Shaping a nanobody against ClpS

The target is ClpS, the ATP-dependent Clp protease adapter protein, from Mesorhizobium: MPPETVTKPRVKVKPKTERPKLHKVILVNDDFTPREFVVMVLRAEFRLTDDQAYRVMITAHQKGVCVVSVYPKDVAETKATRATDAGKAAGFPLMFTTEPET

The starting binder is a nanobody of 122 residues: QVQLVESGGGLVQPGGSLRLSCAASGFTFPILSMGWYRQAPGKQRELVARFITEDITMYADSVKGRFTISGDNAKNTVYLQMNSLKPEDTAVYYCNARARISGSSYEAYDYWGQGTQVTVSS

Co-folded model of the target and the binder:
């Protein structure tokens, strides 16, 4: 008795928009970088307002670290590197790190 | 060879203005920042201003509001506009470039010009 049917699996194309994996940029407190300079870097690289930059700087001072903003991995790493290099350019130990958002 | 060439120094009356220029050449490494320091006789050399980017600059408190640093990153050139000059601004002004030397190292080194005299006197 021949097989009644040979069914090909239907190729199913799922339209899917992949969201980029996000990473936090984190300001790490240090006791040597002047507060005014930290605020300036936060505004210049991360486009924070004066109020946002001041709050991030104070939080890092109080808690040891503060999340600055969230970006796709490559962007977060580039911005963290640029911001850390701005500290080096000025002779300060300013540090920004990245980690996955969750 | 690495070279920093300063210009624009001179003698000026109190309240006057001067514009210093510094051009860097011969660097085979990226320049991270450029700036101006000054040293009066018997005093330690002090930072006057540093240009990192158009949005990231540094000034000594004694010159804020009177001096403006600017730069052209494409030309490795920095300028110091000095307005409302005072006798206490009298010093030798040195151009500084902070640059990375090695591709595998994150160390930065300071390079210095020969200096230009600024004298503010009645």
């Amino acid at each position: 008795m021949p097989p009644e049917t040979v069914t090909k699996p239907r190729v199913k194309v799922k339209p899917k928009t992949e969201r980029p994996k996000l990473h936090k940029v984190i300001l790490v407190n240090d006791d040597f970088t002047p507060r005014e300079f930290v605020v300036m870097v936060l505004r210049a690289e991360f486009r924070l307002t004066d109020d946002q930059a001041y709050r991030v700087m104070i939080t890092a001072h109080q808690k040891g670290v503060c999340v600055v903003s969230v970006y796709p991995k490559d962007v977060a790493e580039t911005k963290a590197t640029r911001a850390t290099d701005a500290g080096k350019a000025a002779g300060f130990p300013l540090m920004f790190t990245t980690e996955p958002e969750t | 060879q690495v070279q920093l060439v300063e210009s624009g120094g001179g003698l000026v009356q109190p309240g006057g203005s001067l514009r210093l220029s510094c051009a860097a050449s011969g660097f085979t490494f990226p320049i991270l920042s450029m700036g101006w320091y000054r040293q009066a006789p018997g005093k330690q050399r002090e930072l006057v201003a540093r240009f990192i980017t158009e949005d990231i600059t540094m000034y000594a408190d004694s010159v804020k509001g009177r001096f403006t640093i600017s730069g052209d990153n494409a030309k490795n050139t920095v300028y110091l506009q000095m307005n409302s000059l005072k006798p206490e601004d009298t010093a030798v002004y040195y151009c500084n470039a902070r640059a990375r030397i090695s591709g595998s190292s994150y160390e930065a080194y300071d390079y210095w010009g020969q200096g230009t005299q600024v004298t503010v006197s009645s």

The site includes two helical stretches of the target. One carries Glu36 and the nonpolar Phe37, Met40, Val41 and Ala44. The other carries Asp85, Ala86, Lys88, Ala89 and Ala90, and leads into a loop with Gly91 and Phe92. Every substitution is in the binder, and numbering runs sequentially along each chain, without an antibody scheme. All structures and binding outcomes here are computed, not measured.

Which way does predicted binding move with Thr57 to Leu and Met58 to Tyr, in CDR2?

Result: Sharply downward. Met58 rests against target Phe37, Ala90 and Phe92, while Thr57 only grazes target Met40. The variant cannot be placed reliably. Tyrosine may be too bulky there, but either substitution could be responsible.

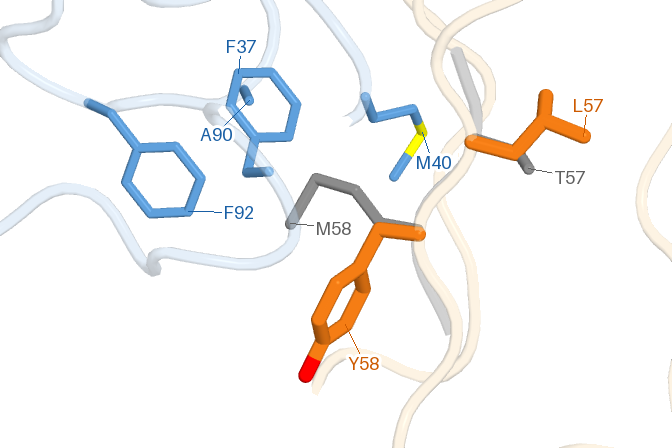
Thr57 to Leu and Met58 to Tyr, overlaid on the earlier pose, with old side chains gray, new ones orange, and target Phe37, Met40, Ala90 and Phe92 blue. Throughout, dashed lines are the polar contacts of just the one model drawn; the description keeps to bonds found in a majority of the models.

Should we worry that Asp55 to Ser, in CDR2, might wreck binding?

Result: No, predicted binding stays about the same. Asp55 lies against target Ala44, and serine just brushes target Met40 and Ala44. The negative charge seems dispensable, but the starting design remains the running best.

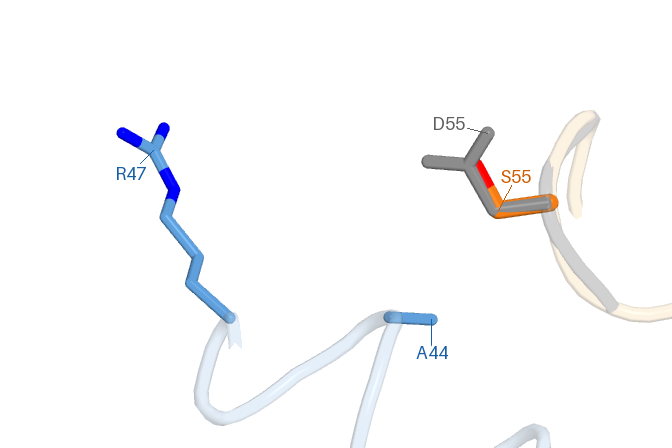
Asp55 to Ser, near target Ala44 and Arg47.

What does Ile52 to Leu, in CDR2, do to affinity?

Result: It greatly lowers predicted affinity. Ile52 bridges the two helices, touching target Phe37, Ala86, Ala89 and Ala90, and with leucine no convincing complex forms. The two side chains match in size and differ in branching, so shape appears to matter here.

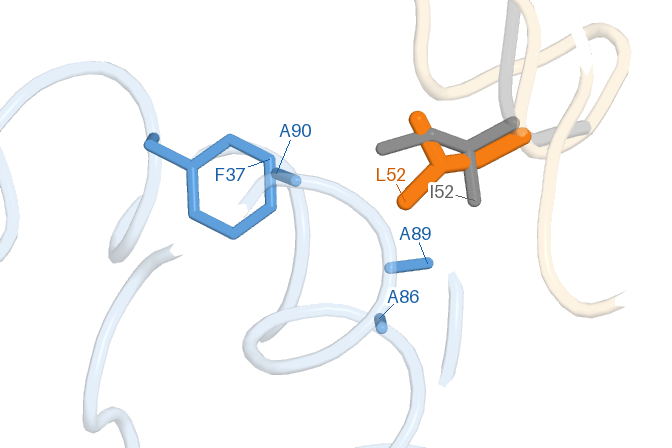
Ile52 to Leu, among target Phe37, Ala86, Ala89 and Ala90.

Leu32 to Trp in CDR1, with Tyr106 to Glu in CDR3, beats the running best: agree or disagree?

Result: Disagree; it is predicted to bind far worse. Leu32 leans on target Lys88 and Ala89, and the backbone of Tyr106 hydrogen-bonds to that lysine. The variant has no dependable pose. Tryptophan may crowd the helix, though the glutamate could also contribute.

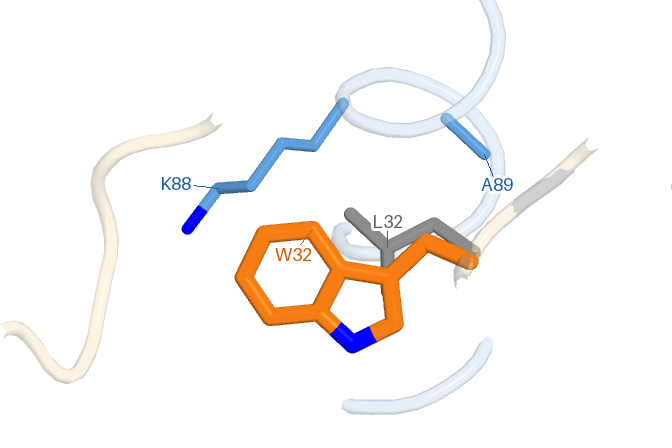
Leu32 to Trp, overlaid on the earlier pose beside target Lys88 and Ala89.

In which direction does binding go with Ser33 to Gln in CDR1 and Arg50 to Ser in CDR2?

Result: Steeply downward in the prediction. Ser33 sits against target Ala89 and hydrogen-bonds to its backbone, while Arg50 skims target Ala89 and Ala90. The new design finds no clear placement. Perhaps glutamine is too long for so close an approach, but the two effects cannot be separated.

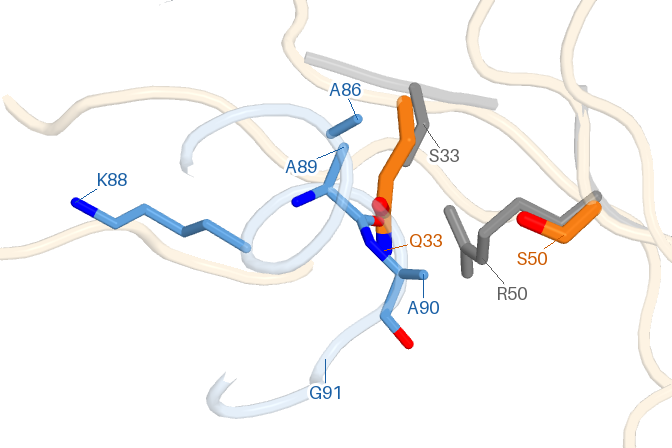
Ser33 to Gln and Arg50 to Ser, overlaid on the earlier pose near target Ala89 and Ala90.

Is there reason to fear Arg98 to Ile with Tyr106 to Lys, both in CDR3?

Result: Yes, binding is predicted to worsen. Arg98's hydrogen bonds to the backbone of target Ala89 and Ala90 disappear, and the binder shifts. Ile98 meets target Met40, while position 106 leaves target Lys88 for Asp30 and Asp31. Binder Ile56 also loses target Val41, and binder Met58 loses target Ala90, suggesting that the original CDR3 helps hold the whole pose.

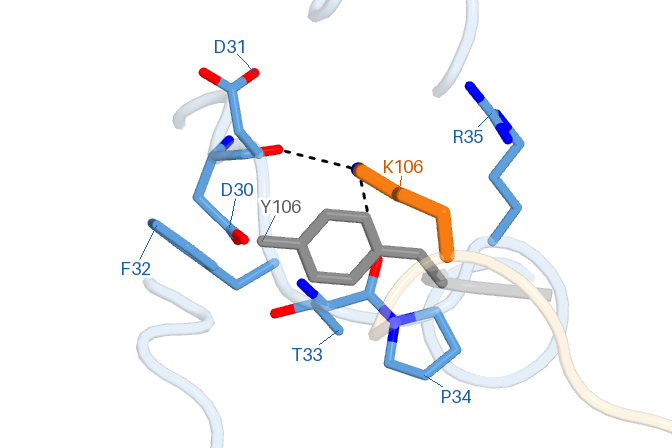
Tyr106 to Lys, with the old binder overlaid on the new pose near target Asp30 and Asp31.

What happens to affinity with Leu32 to Met?

Result: Predicted affinity rises, and this design becomes the running best. Methionine keeps leucine's contacts with target Lys88 and Ala89, and binder Arg98 gains a hydrogen bond to the backbone of that lysine. A flexible, unbranched chain may let the neighboring loops settle more comfortably.

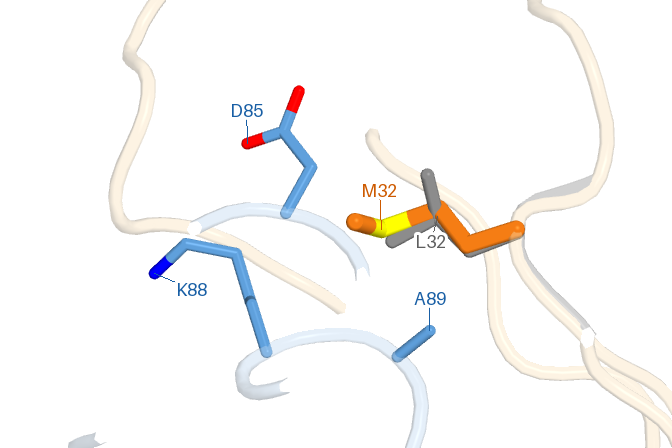
Leu32 to Met, beside target Asp85, Lys88 and Ala89.

Ser33 to Leu with Ile56 to Val makes a better binder: do you agree?

Result: Disagree; modelled binding is far worse. Leucine lacks serine's hydroxyl for bonding to target Ala89, and valine shortens a CDR2 side chain that covers target Phe37, Met40, Val41 and Ala44. Either loss might explain why no reliable complex emerges.

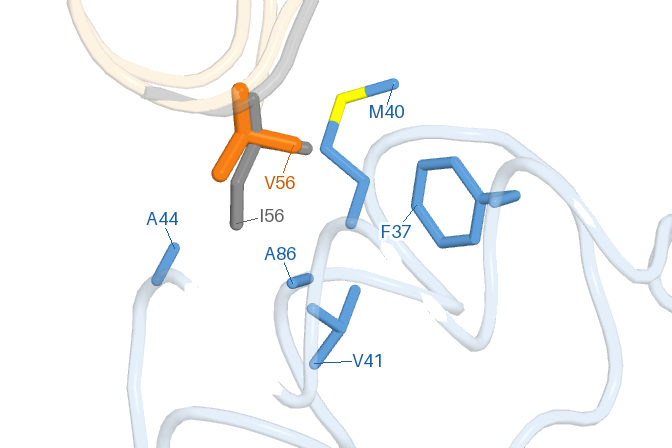
Ile56 to Val, overlaid on the earlier pose among target Phe37, Met40, Val41 and Ala44.

Which way does binding move with Ile56 to Tyr alone?

Result: Far downward, by prediction. Isoleucine fits the nonpolar face of the target helix around Phe37 and Val41, whereas tyrosine leaves the pose unresolved. That patch probably has little room for a large ring with a polar tip.

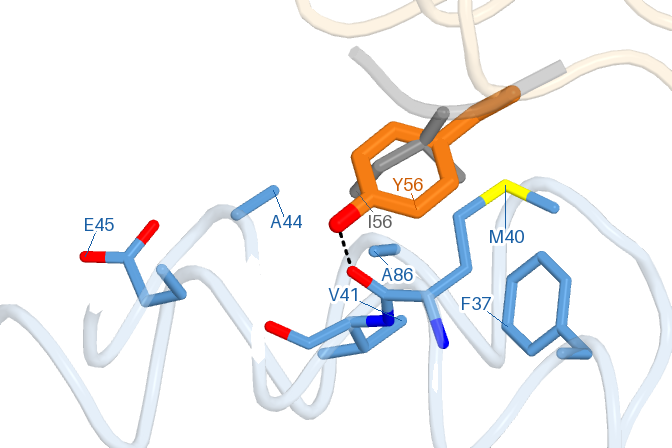
Ile56 to Tyr, among target Phe37, Met40, Val41 and Ala44.

Should Asp55 to Gly worry us?

Result: Yes, binding is predicted to worsen greatly. Both residues only brush target Met40 and Ala44, yet binder Ile52 loses its contact with target Phe37. Since serine is tolerated, the likelier cause is a loop loosened by glycine, rather than the missing charge.

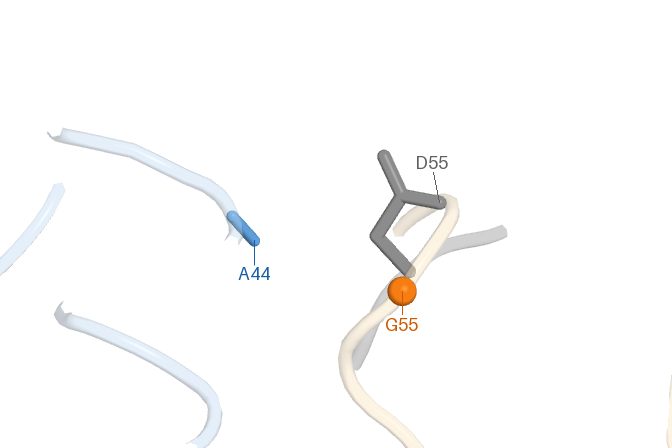
Asp55 to Gly, near target Ala44.

What do Arg98 to Phe and Tyr106 to Asn do to affinity?

Result: They lower computed affinity a great deal. Phe98 lies against target Lys88 and Ala89 but cannot replace arginine's hydrogen bond to the target backbone. Position 106 stays in faint contact with target Lys88, and binder Ser105 loses its backbone bond to that residue. Packing seems a poor trade for these polar links.

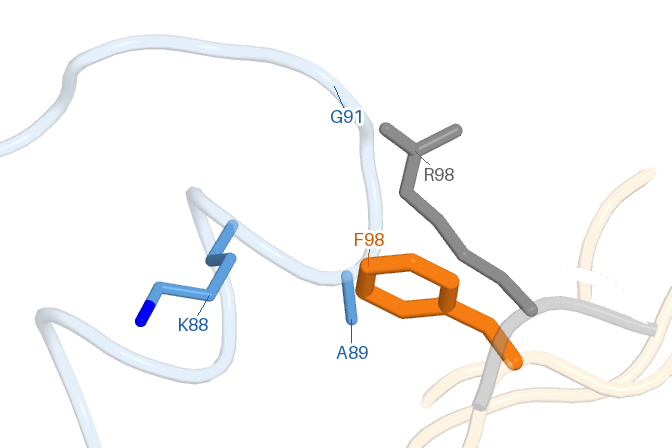
Arg98 to Phe, beside target Lys88, Ala89 and Gly91.

Ile52 to Lys improves on the running best: agree or disagree?

Result: Disagree; expected binding is far weaker. Isoleucine's snug place between target Phe37 and Ala86, Ala89 and Ala90 gives way to no trustworthy pose. Lysine would presumably bury a charge among residues that cannot compensate for it.

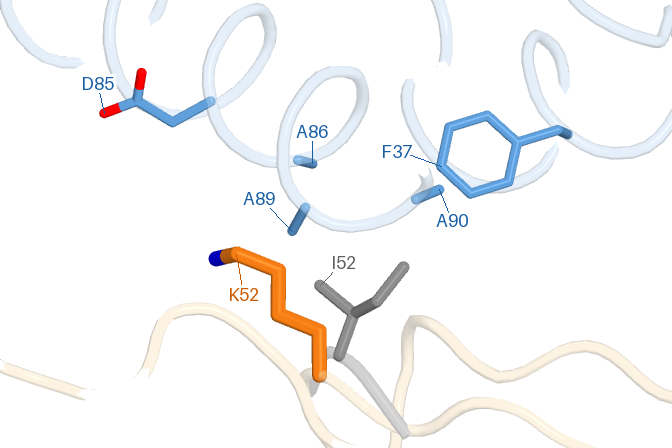
Ile52 to Lys, overlaid on the earlier pose among target Phe37, Ala86, Ala89 and Ala90.

Where does binding go with Arg98 to Tyr?

Result: Sharply down in the model. Arg98 touches target Ala89 and bonds to the backbone of target Lys88, while the tyrosine design cannot be placed with confidence. This substitution isolates position 98, where arginine's reach and hydrogen-bond donors probably suit the carbonyls exposed at the helix end.

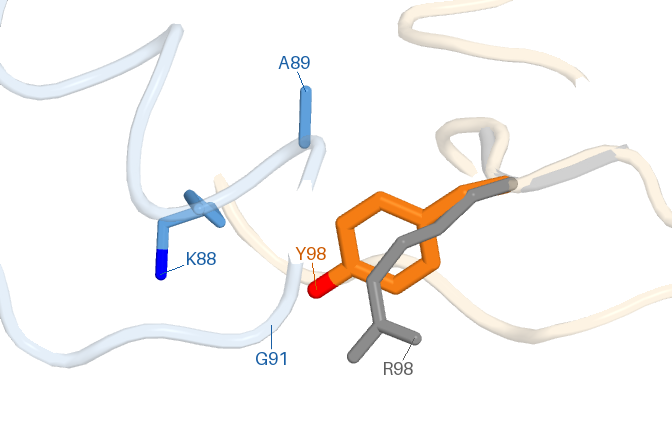
Arg98 to Tyr, overlaid on the earlier pose beside target Lys88, Ala89 and Gly91.

Might Arg98 to Phe with Tyr106 to Arg spoil binding?

Result: Yes, a large loss is predicted. No credible pose survives. Phenylalanine again removes the side chain that bonds to the target backbone, and Arg106 may add repulsion where tyrosine grazes target Lys88.

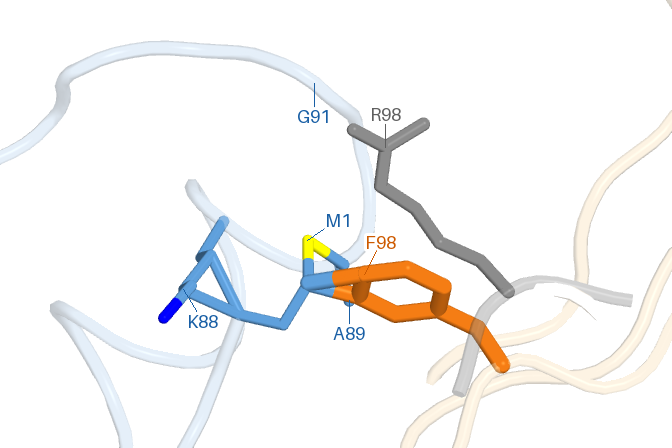
Arg98 to Phe, with target Lys88, Ala89 and Gly91.

How do Asp55 to Tyr and Tyr106 to Phe affect affinity?

Result: They lower predicted affinity. Before and after, position 55 skims target Met40 and Ala44, and position 106 skims target Lys88. The contacts do not explain this loss.

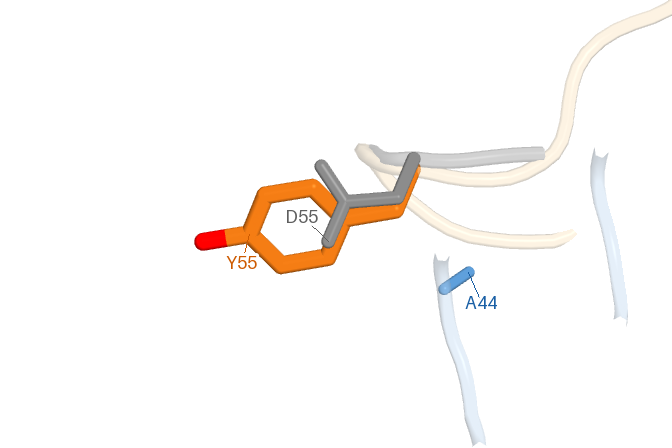
Asp55 to Tyr, near target Ala44.

Arg50 to Tyr gives a better binder than the running best: would you agree?

Result: Disagree; it is modelled to bind far worse. Arg50 makes only glancing contact with target Ala89 and Ala90, yet tyrosine leaves no settled pose. So little contact hardly accounts for this, though arginine might support neighboring binder residues.

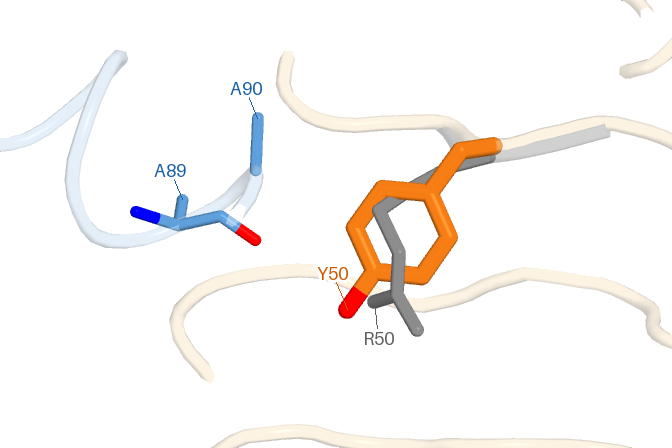
Arg50 to Tyr, overlaid on the earlier pose near target Ala89 and Ala90.

Which direction does binding take with Thr57 to Tyr and Met58 to Ile?

Result: Upward in the prediction, and both join Met32 in the running best. Tyr57 presses against target Met40, which threonine scarcely reaches. Ile58 keeps target Phe37 and Phe92 but loses Ala90, and binder Ser105 loses its backbone bond to target Lys88. Compared with the earlier Leu57 and Tyr58 pair, a ring at 57 and an aliphatic chain at 58 seem to fit better, though neither earns the credit alone.

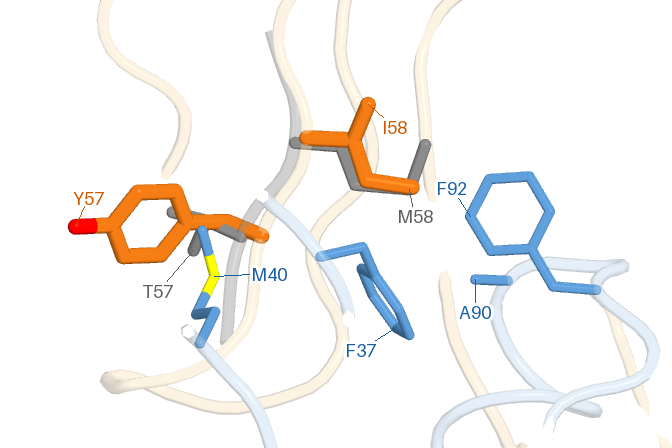
Thr57 to Tyr and Met58 to Ile, with target Phe37, Met40, Ala90 and Phe92.

Should we be uneasy about Tyr106 to Asp with Ala108 to Val, in CDR3?

Result: No, they are predicted to enhance binding, and both enter the running best. Asp106 hydrogen-bonds through its backbone to target Lys88, as tyrosine does in some predictions, and adds a salt bridge. Val108 rests on the same lysine, which alanine hardly touches. Binder Met32 also gains target Asp85, and binder Ile58 gains target Ala90. The pair plausibly serves both parts of the lysine, its charged tip and its hydrocarbon stem.

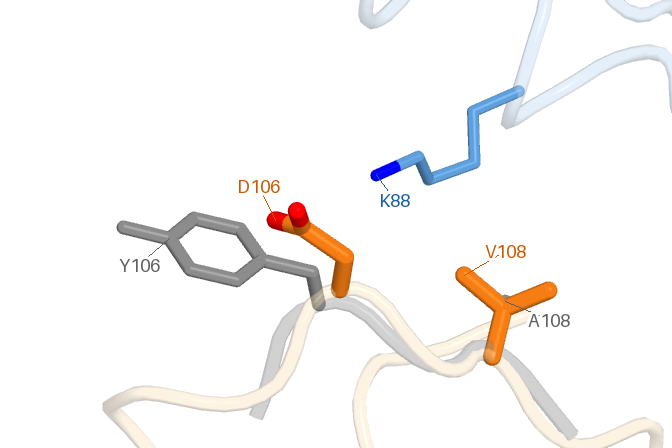
Tyr106 to Asp and Ala108 to Val, around target Lys88.

What becomes of affinity with Arg98 to Leu and Asp106 to Glu?

Result: Predicted affinity falls steeply, so neither is kept. Leu98 still touches target Ala89 but gives up the bonds to the backbone of target Ala89 and Ala90. Glu106 retains the charge, yet loses the salt bridge and holds no lasting contact. Its extra length may be to blame, or the loop may move once arginine is gone.

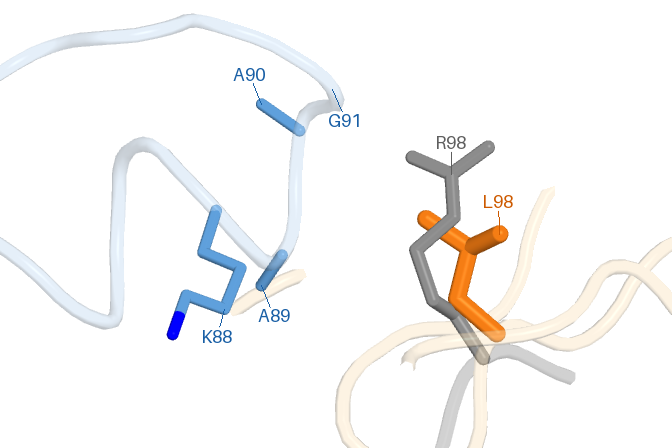
Arg98 to Leu, beside target Lys88, Ala89, Ala90 and Gly91.

The best design overall carries Leu32 to Met, Thr57 to Tyr, Met58 to Ile, Tyr106 to Asp and Ala108 to Val: QVQLVESGGGLVQPGGSLRLSCAASGFTFPIMSMGWYRQAPGKQRELVARFITEDIYIYADSVKGRFTISGDNAKNTVYLQMNSLKPEDTAVYYCNARARISGSSDEVYDYWGQGTQVTVSS

It is predicted to bind far better than the start, with a confidently modelled interface.

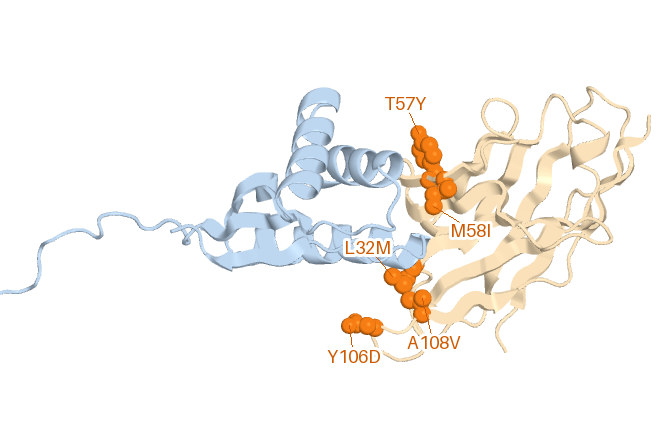
The whole final complex, with the target pale blue, the binder pale orange and the substituted side chains as orange spheres.

So what does this target want from a binder? The predictions favor closely fitted nonpolar side chains around target Phe37: binder Ile52, Ile56 and Ile58, with Tyr57 on target Met40. At the end of the other helix, they favor binder Ser33 and Arg98 as hydrogen-bond donors to the target backbone. Around target Lys88, they favor a flexible Met32 and the pairing of a short, acidic Asp106 with a small, nonpolar Val108. Salt bridges from binder Lys64 to target Glu36 and from binder Arg100 to target Asp85 are present in both the starting and final designs, though their worth is untested.

The predictions argue against leucine or lysine at binder position 52, tyrosine at 50 or 56, and glycine at 55, where serine is acceptable. Larger residues at 33, tryptophan at 32 and tyrosine at 58 also look risky, although they appear only in paired substitutions. Every design that replaces Arg98 is predicted to bind worse.